The target is the ribonuclease P protein component from a Pseudomonadota bacterium.

Target sequence: MGAADVAATLKAGKPVRTPAGLVLYRRPNEVGYARLGLIIPKRLVRTAVARNRIRRLAREAFRLEQLRLGGVDCVVRMTRPLGDGELRLADFQALMRRAADA

Starting minibinder: GEDEELLRRIMRFFAALFKAAGKELKELLDPEGDDEELIELFKKYGEDFVKENDIPEEEFDPETYLAVFLFQIPESEDGYDYDEFKALVAKAQ

Folding the sequences together gives this model.
């Protein structure tokens, strides 16, 4: 998924949120299968190790839910600091299942 | 297409922002900076950009533009690679 697809999805896509501070924007695509873009701001997750862990969780959840999502471009954006908690695979799966049902 | 035209418009804004506020932008991108200040910087220069380019105000969204910026800018051990991204944006013009 390239930068033009990300821009279009962020502008015109419908947002889906969960309590974990994650937002998923989605927009129907012409390719017919789900694609994923990730935005993990440095200011919210300060270390590269922590950002890469979050990206791996998001990609694994996407692999598991991709068929349920169908032919949509998806952009997942982190909007809040983690605080004392941590993001888990289930947080991303819940987000993606909610997006698939919407 | 329309998606490519949207990205070109966003990239033109980045070029304008580097030119008008490059030092301020670079300082706000360091690891100790504040995302809210970045959004405010995008809002401030977005007002000039929409006027100069005859763009409807509802089509400029500083949070979307910043999100695309953060998606594209290369990361490094010390933060973002500002100079590399600035060069990439200039080349795309």

Every structure and binding change here comes from computer prediction, with nothing measured in the lab.

## Candidate 1

Modeling suggests that, with Asp3→Tyr/Leu6→Tyr/Leu29→Trp/Gly33→Asn, the binder loses much of its affinity. In its first helix, Asp3 forms a salt bridge with target Arg27, which neutral tyrosine cannot replace. Tyr6 keeps target Lys11 but loses Ala7. Farther along, Trp29 finds no steady partner, and Asn33 gives up the glycine's backbone hydrogen bond to target Arg43. Any of these losses could contribute.

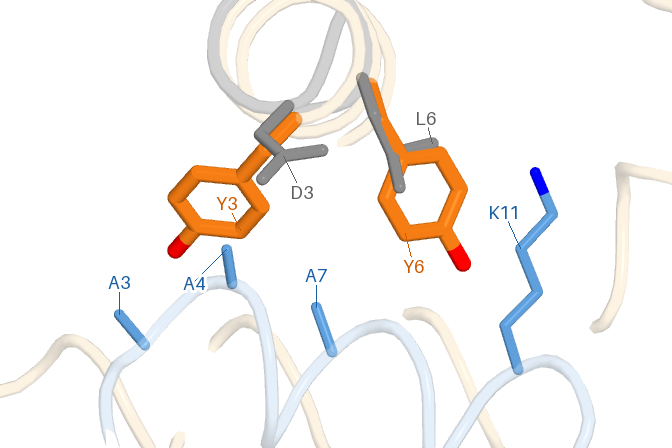
Asp3→Tyr/Leu6→Tyr near target Ala4, Ala7 and Lys11, with the old binder overlaid on the new pose, old side chains gray, new ones orange and target residues blue. The close-ups each come from a single predicted structure, whose polar contacts are dashed; the text goes by what most predictions agree on, which may be fewer bonds.

## Candidate 2

Next comes Leu6→Ser/Asp34→Leu/Ala67→Ile/Val68→Ile: predicted binding worsens sharply. Binder Leu6 and Val68 both rest against target Ala7. Serine offers less nonpolar surface, while two isoleucines may crowd the binder's fourth helix against the target. The model cannot place this candidate reliably, so these explanations are inferences.

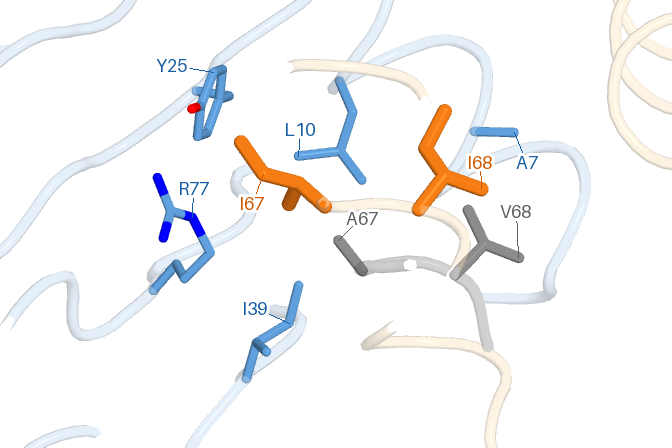
Ala67→Ile/Val68→Ile beside target Ala7, Leu10, Ile39 and Arg77.

## Candidate 3

Computed for Leu29→Arg/Asp34→Ser/Thr64→Phe/Tyr80→Asp: far weaker binding, with no dependable pose. Binder positions 29 and 34 lie near target Arg43, so adding a positive charge and removing a negative one may both hurt. Asp80 also lacks the ring that lay against target Lys42.

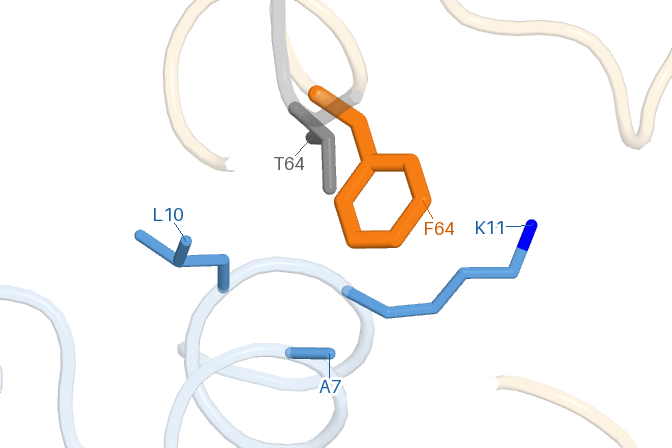
Thr64→Phe near target Ala7, Leu10 and Lys11.

## Candidate 4

With Glu32→Phe/Gly33→Leu/Glu63→Asp/Phe71→Val, modeled affinity falls steeply and the binder's placement becomes uncertain. Its loop gives up the acid that paired with target Arg46. Valine at 71 is also probably too short to cover target Ala3, Val6 and Ile39 as phenylalanine does.

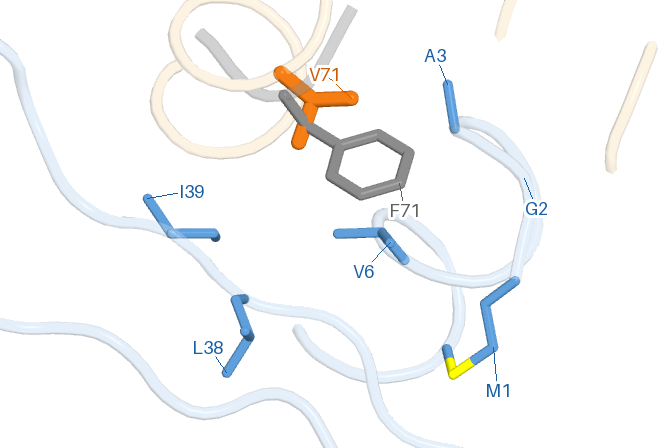
Phe71→Val among target Ala3, Val6 and Ile39.

## Candidate 5

Now take Leu7→Met/Val68→Ile/Phe71→Val: predicted binding is much worse, without a trustworthy pose. All the original residues pack against the target's first helix, Leu7 at Ala3 and Ala4. The replacements are still hydrophobic, which suggests that shape matters here as well as greasiness.

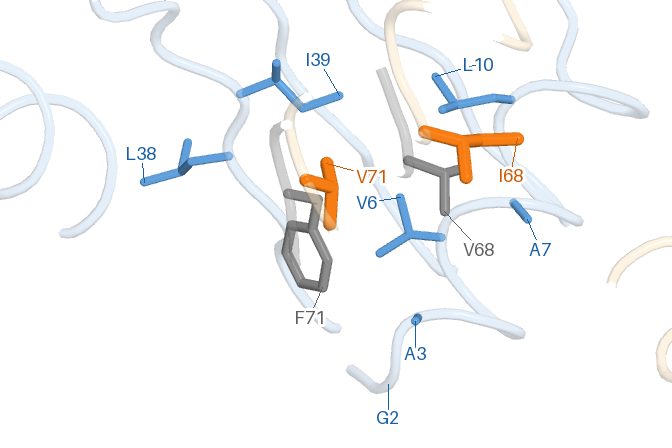
Phe71→Val/Val68→Ile facing target Ala3, Val6, Ala7 and Ile39.

## Candidate 6

Computed for Glu5→Lys/Ala67→Gly/Phe71→Tyr/Ser76→Gly: tighter binding. Binder Tyr71 keeps a ring against target Val6 and Ile39, reaches Gly37, and adds a hydrogen bond to the backbone of Met1, presumably through its hydroxyl. Binder Thr64 now packs against target Lys11, and Glu75 against Arg51.

The two glycines only graze the target, and Lys5 has no steady contact. Tyrosine offers the most visible explanation, though it is never tested alone. This becomes the working design.

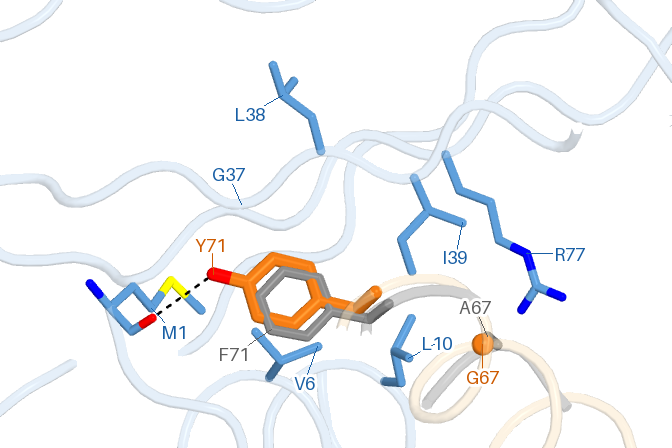
Phe71→Tyr/Ala67→Gly near target Met1, Val6, Gly37 and Ile39.

## Candidate 7

Modeling suggests that Glu32→Asp/Asp35→Glu/Tyr80→Leu costs the working design much of its affinity. The longer Glu35 gains salt bridges with target Arg43 and Arg77 but loses the hydrogen bond to Arg43's backbone. Asp32 and Leu80 have no steady contacts, so Tyr80's packing and hydrogen bond at target Lys42 disappear. New salt bridges evidently do not guarantee a better interface.

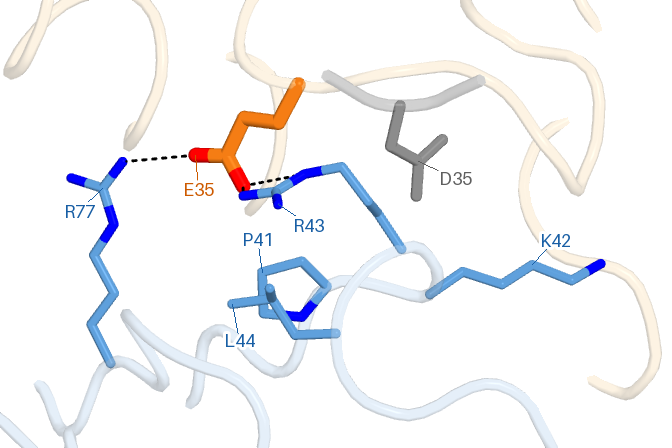
Asp35→Glu near target Arg43 and Arg77.

## Candidate 8

Consider Asp35→Asn/Glu59→Arg/Glu63→Arg/Tyr80→Phe: predicted binding deteriorates greatly, leaving no reliable pose. Binder Glu63 pairs with target Arg77 and Glu59 lies near Lys11, so both new arginines plausibly meet repulsion. Asn35 removes another negative charge, and Phe80 lacks the hydroxyl that likely bonded to target Lys42's backbone.

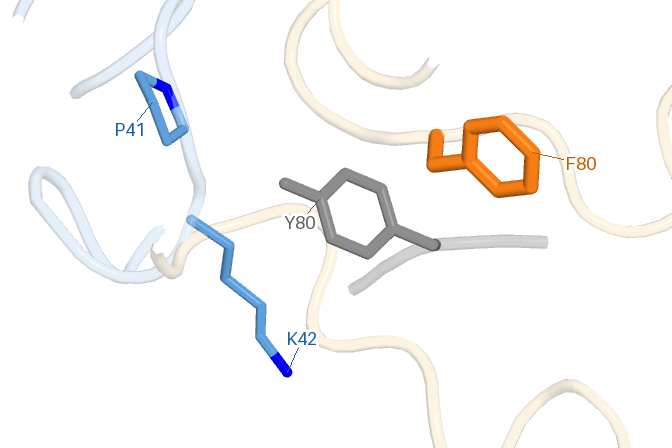
Tyr80→Phe beside target Pro41 and Lys42, with the variant overlaid on the earlier pose.

## Candidate 9

Computed for Leu29→Ile/Glu63→Arg/Leu66→Thr/Tyr71→Arg: much weaker binding and an unresolved placement. The binder again reverses its charge opposite target Arg77. Arg71 would also bring a charge into the nonpolar patch around target Val6 and Ile39. Both leucines had only marginal contacts.

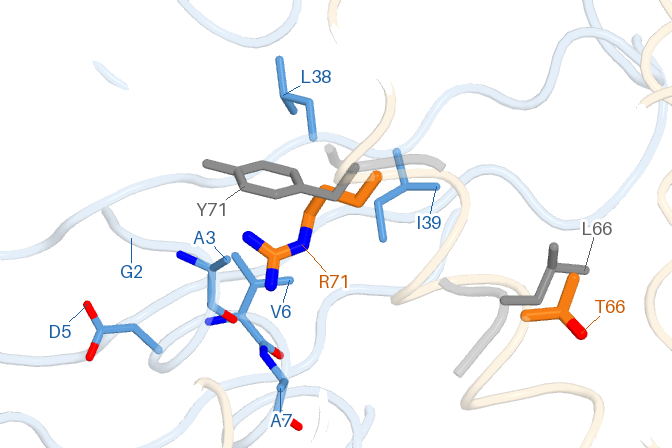
Tyr71→Arg/Leu66→Thr near target Val6 and Ile39, with the variant overlaid on the earlier pose.

## Candidate 10

With Asp30→Phe/Gly33→Ser/Thr64→His/Gly67→Leu, modeled affinity drops heavily, and no convincing complex emerges. Binder Thr64 sits against target Leu10 and Lys11, with Gly67 close to Leu10 and Ile39, so larger side chains may not fit. Phe30 also removes an acid whose backbone bonded to target Lys42.

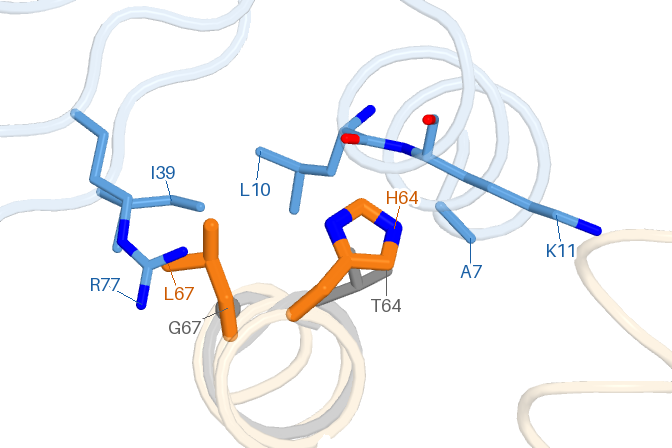
Thr64→His/Gly67→Leu near target Leu10, Lys11 and Ile39, with the variant overlaid on the earlier pose.

## Candidate 11

We turn to Leu6→Val/Leu29→Ile/Leu66→Met/Tyr80→Leu: predicted binding is far poorer, and the pose is doubtful. The shorter Val6 may no longer span target Ala7 and Lys11. Leu80 cannot reproduce the tyrosine's ring or hydroxyl at target Lys42. The other edits affect only glancing contacts.

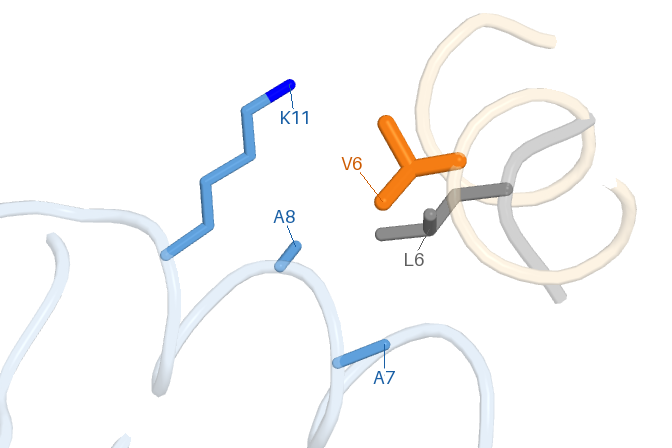
Leu6→Val beside target Ala7, Ala8 and Lys11.

## Candidate 12

Computed for Gly33→Tyr/Val68→Met/Tyr71→Leu/Glu77→Phe: a large loss of affinity, with no settled pose. Binder Leu71 has neither the ring that covered target Val6 and Ile39 nor a hydroxyl for Met1. Met68 lengthens the side chain facing target Ala7, and Tyr33 may restrict a loop that glycine leaves flexible.

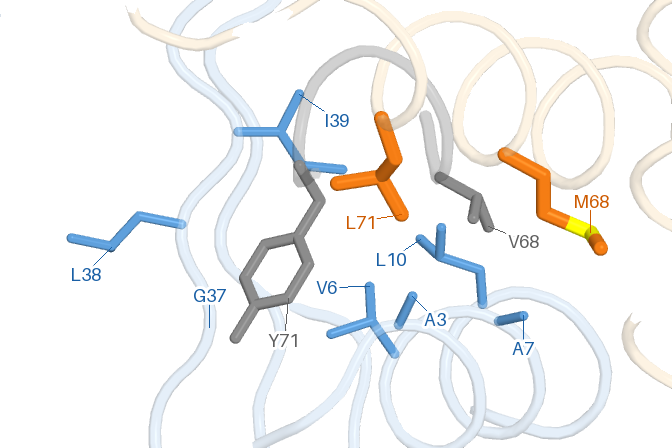
Tyr71→Leu/Val68→Met facing target Val6, Ala7 and Ile39.

## Candidate 13

Modeling suggests that, with Asp3→Lys/Glu75→Leu/Gly76→Arg/Tyr80→Ile, the binder loses much of its affinity and has no well-defined position. The edits remove the acids that paired with target Arg27, Arg51 and Arg55, and add positive charge. Lys3 might suit the target's nearby Asp5, but any benefit appears outweighed.

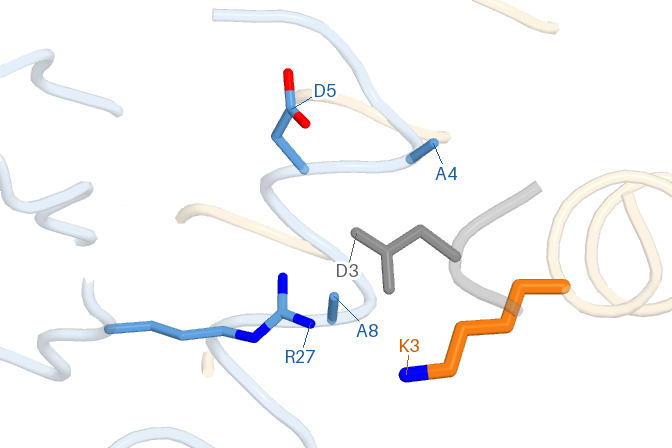
Asp3→Lys near target Asp5 and Arg27, with the variant overlaid on the earlier pose.

## Candidate 14

Here is Asp3→Tyr/Glu32→Trp/Glu63→Trp/Gly79→Trp: predicted binding weakens severely. Aromatic rings replace the binder's acids near target Arg27, Arg46 and Arg77, and its glycine near Lys42 and Arg51. Rings can stack on arginine, but with no credible pose, nothing suggests they compensate for the lost salt bridges.

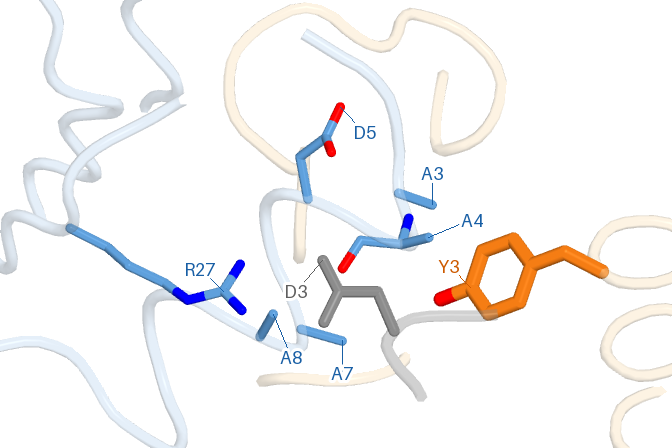
Asp3→Tyr near target Ala4, Ala8 and Arg27, with the variant overlaid on the earlier pose.

## Candidate 15

Computed for Asp3→Ala/Pro31→Glu/Leu70→Pro/Tyr80→Val: far weaker binding, and the model cannot settle on a complex. Binder Leu70 packs against target Ile39 from within the fourth helix, which proline is likely to distort. Ala3 cannot pair with target Arg27, and Val80 removes the ring at Lys42. Pro31 had only light contacts.

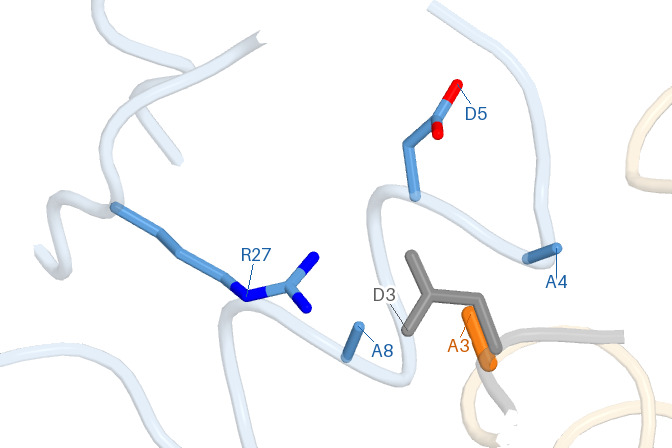
Asp3→Ala near target Ala4, Ala8 and Arg27, with the variant overlaid on the earlier pose.

## Candidate 16

Modeling suggests that, with Thr64→Val/Pro74→Asp/Glu75→Asp, the binder gains affinity. Val64 keeps the packing against target Leu10 and Lys11 with a similarly sized, less polar side chain. Pro74 had no steady partner, whereas Asp74 forms a salt bridge with target Arg55. Asp75 gives up that arginine, keeps its bridge to Arg51 and packs against Lys42. Neighboring acids thus share the arginines, which plausibly helps.

Elsewhere, binder Leu38 replaces Asp35 in packing against target Arg43, Gln72 leaves target Ala3, and Tyr80 loses its hydrogen bond. All three edits pass into the working design.

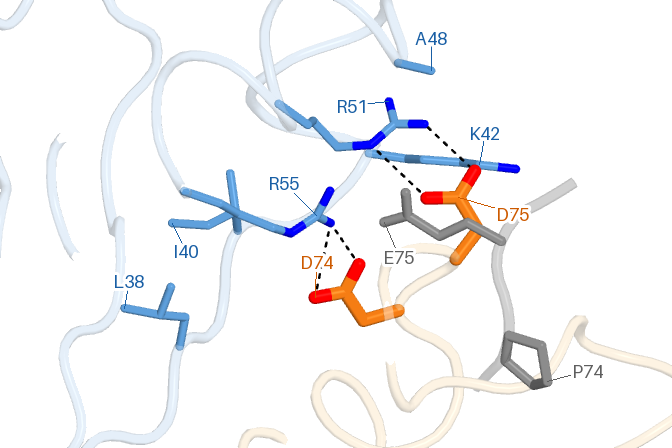
Glu75→Asp/Pro74→Asp near target Lys42, Arg51 and Arg55.

## Candidate 17

Now consider Glu2→Pro/Lys23→Pro/Pro31→Glu/Ala90→Leu: predicted binding improves. Only binder position 31 touches the target steadily, and its backbone bonds to Arg43 both before and after. Elsewhere, binder Asp74 gains a hydrogen bond to target Ile40's backbone, while Asp35 loses a salt bridge with Arg43.

These contacts do not clearly explain the gain; the edits may act through the binder's own shape. Pro31→Glu also appears in candidate 15, so that loss may well lie with its companions. All four edits are kept.

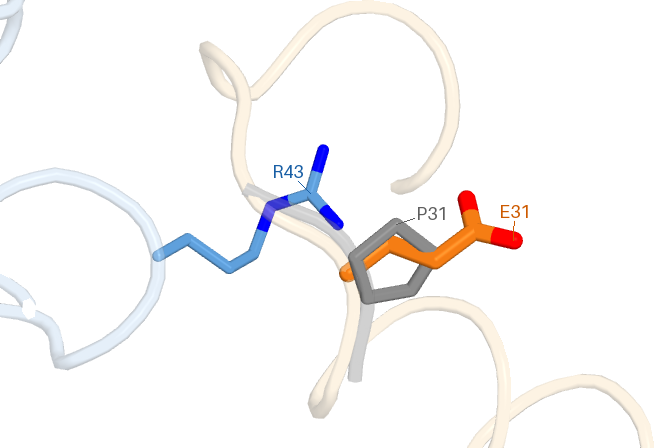
Pro31→Glu beside target Arg43.

## What the target wants

The best design combines candidates 6, 16 and 17. It has a confidently modeled interface and is predicted to bind far better than the starting binder.

Final sequence: GPDEKLLRRIMRFFAALFKAAGPELKELLDEEGDDEELIELFKKYGEDFVKENDIPEEEFDPEVYLGVFLYQIDDGEDGYDYDEFKALVLKAQ

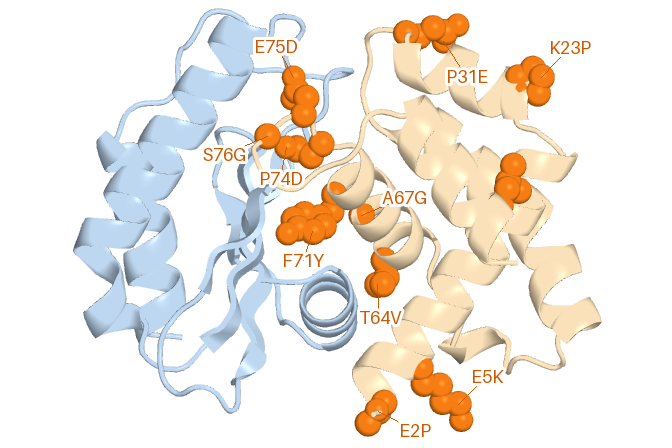
The final complex, with the target pale blue, the binder pale orange and side chains that differ from the start as orange spheres.

Because edits always come in groups, the lessons for individual positions remain inferences. Against the target's first helix and Ile39, the predictions favor well-fitted nonpolar side chains: binder Leu6, Leu7, Val64 and Val68, with a small residue at 67. Position 71 appears to need an aromatic ring, and tyrosine adds a hydrogen bond to target Met1.

Around that patch, the predictions favor acids facing arginines: binder Asp3 at target Arg27, Asp35 and Glu63 at Arg77, and Asp74 and Asp75 at Arg51 and Arg55. Binder residues 28 to 34 hold target Arg43 and Arg46 largely through backbone hydrogen bonds, which argues for keeping Gly33. Tyr80 also seems worth keeping, since every candidate replacing it fares far worse, although it is not among the final design's main contacts.

The predictions disfavor replacing those acids with basic or bulky residues, enlarging positions 64, 67 and 68, removing the ring at 71, and putting proline in the middle of the binder's fourth helix.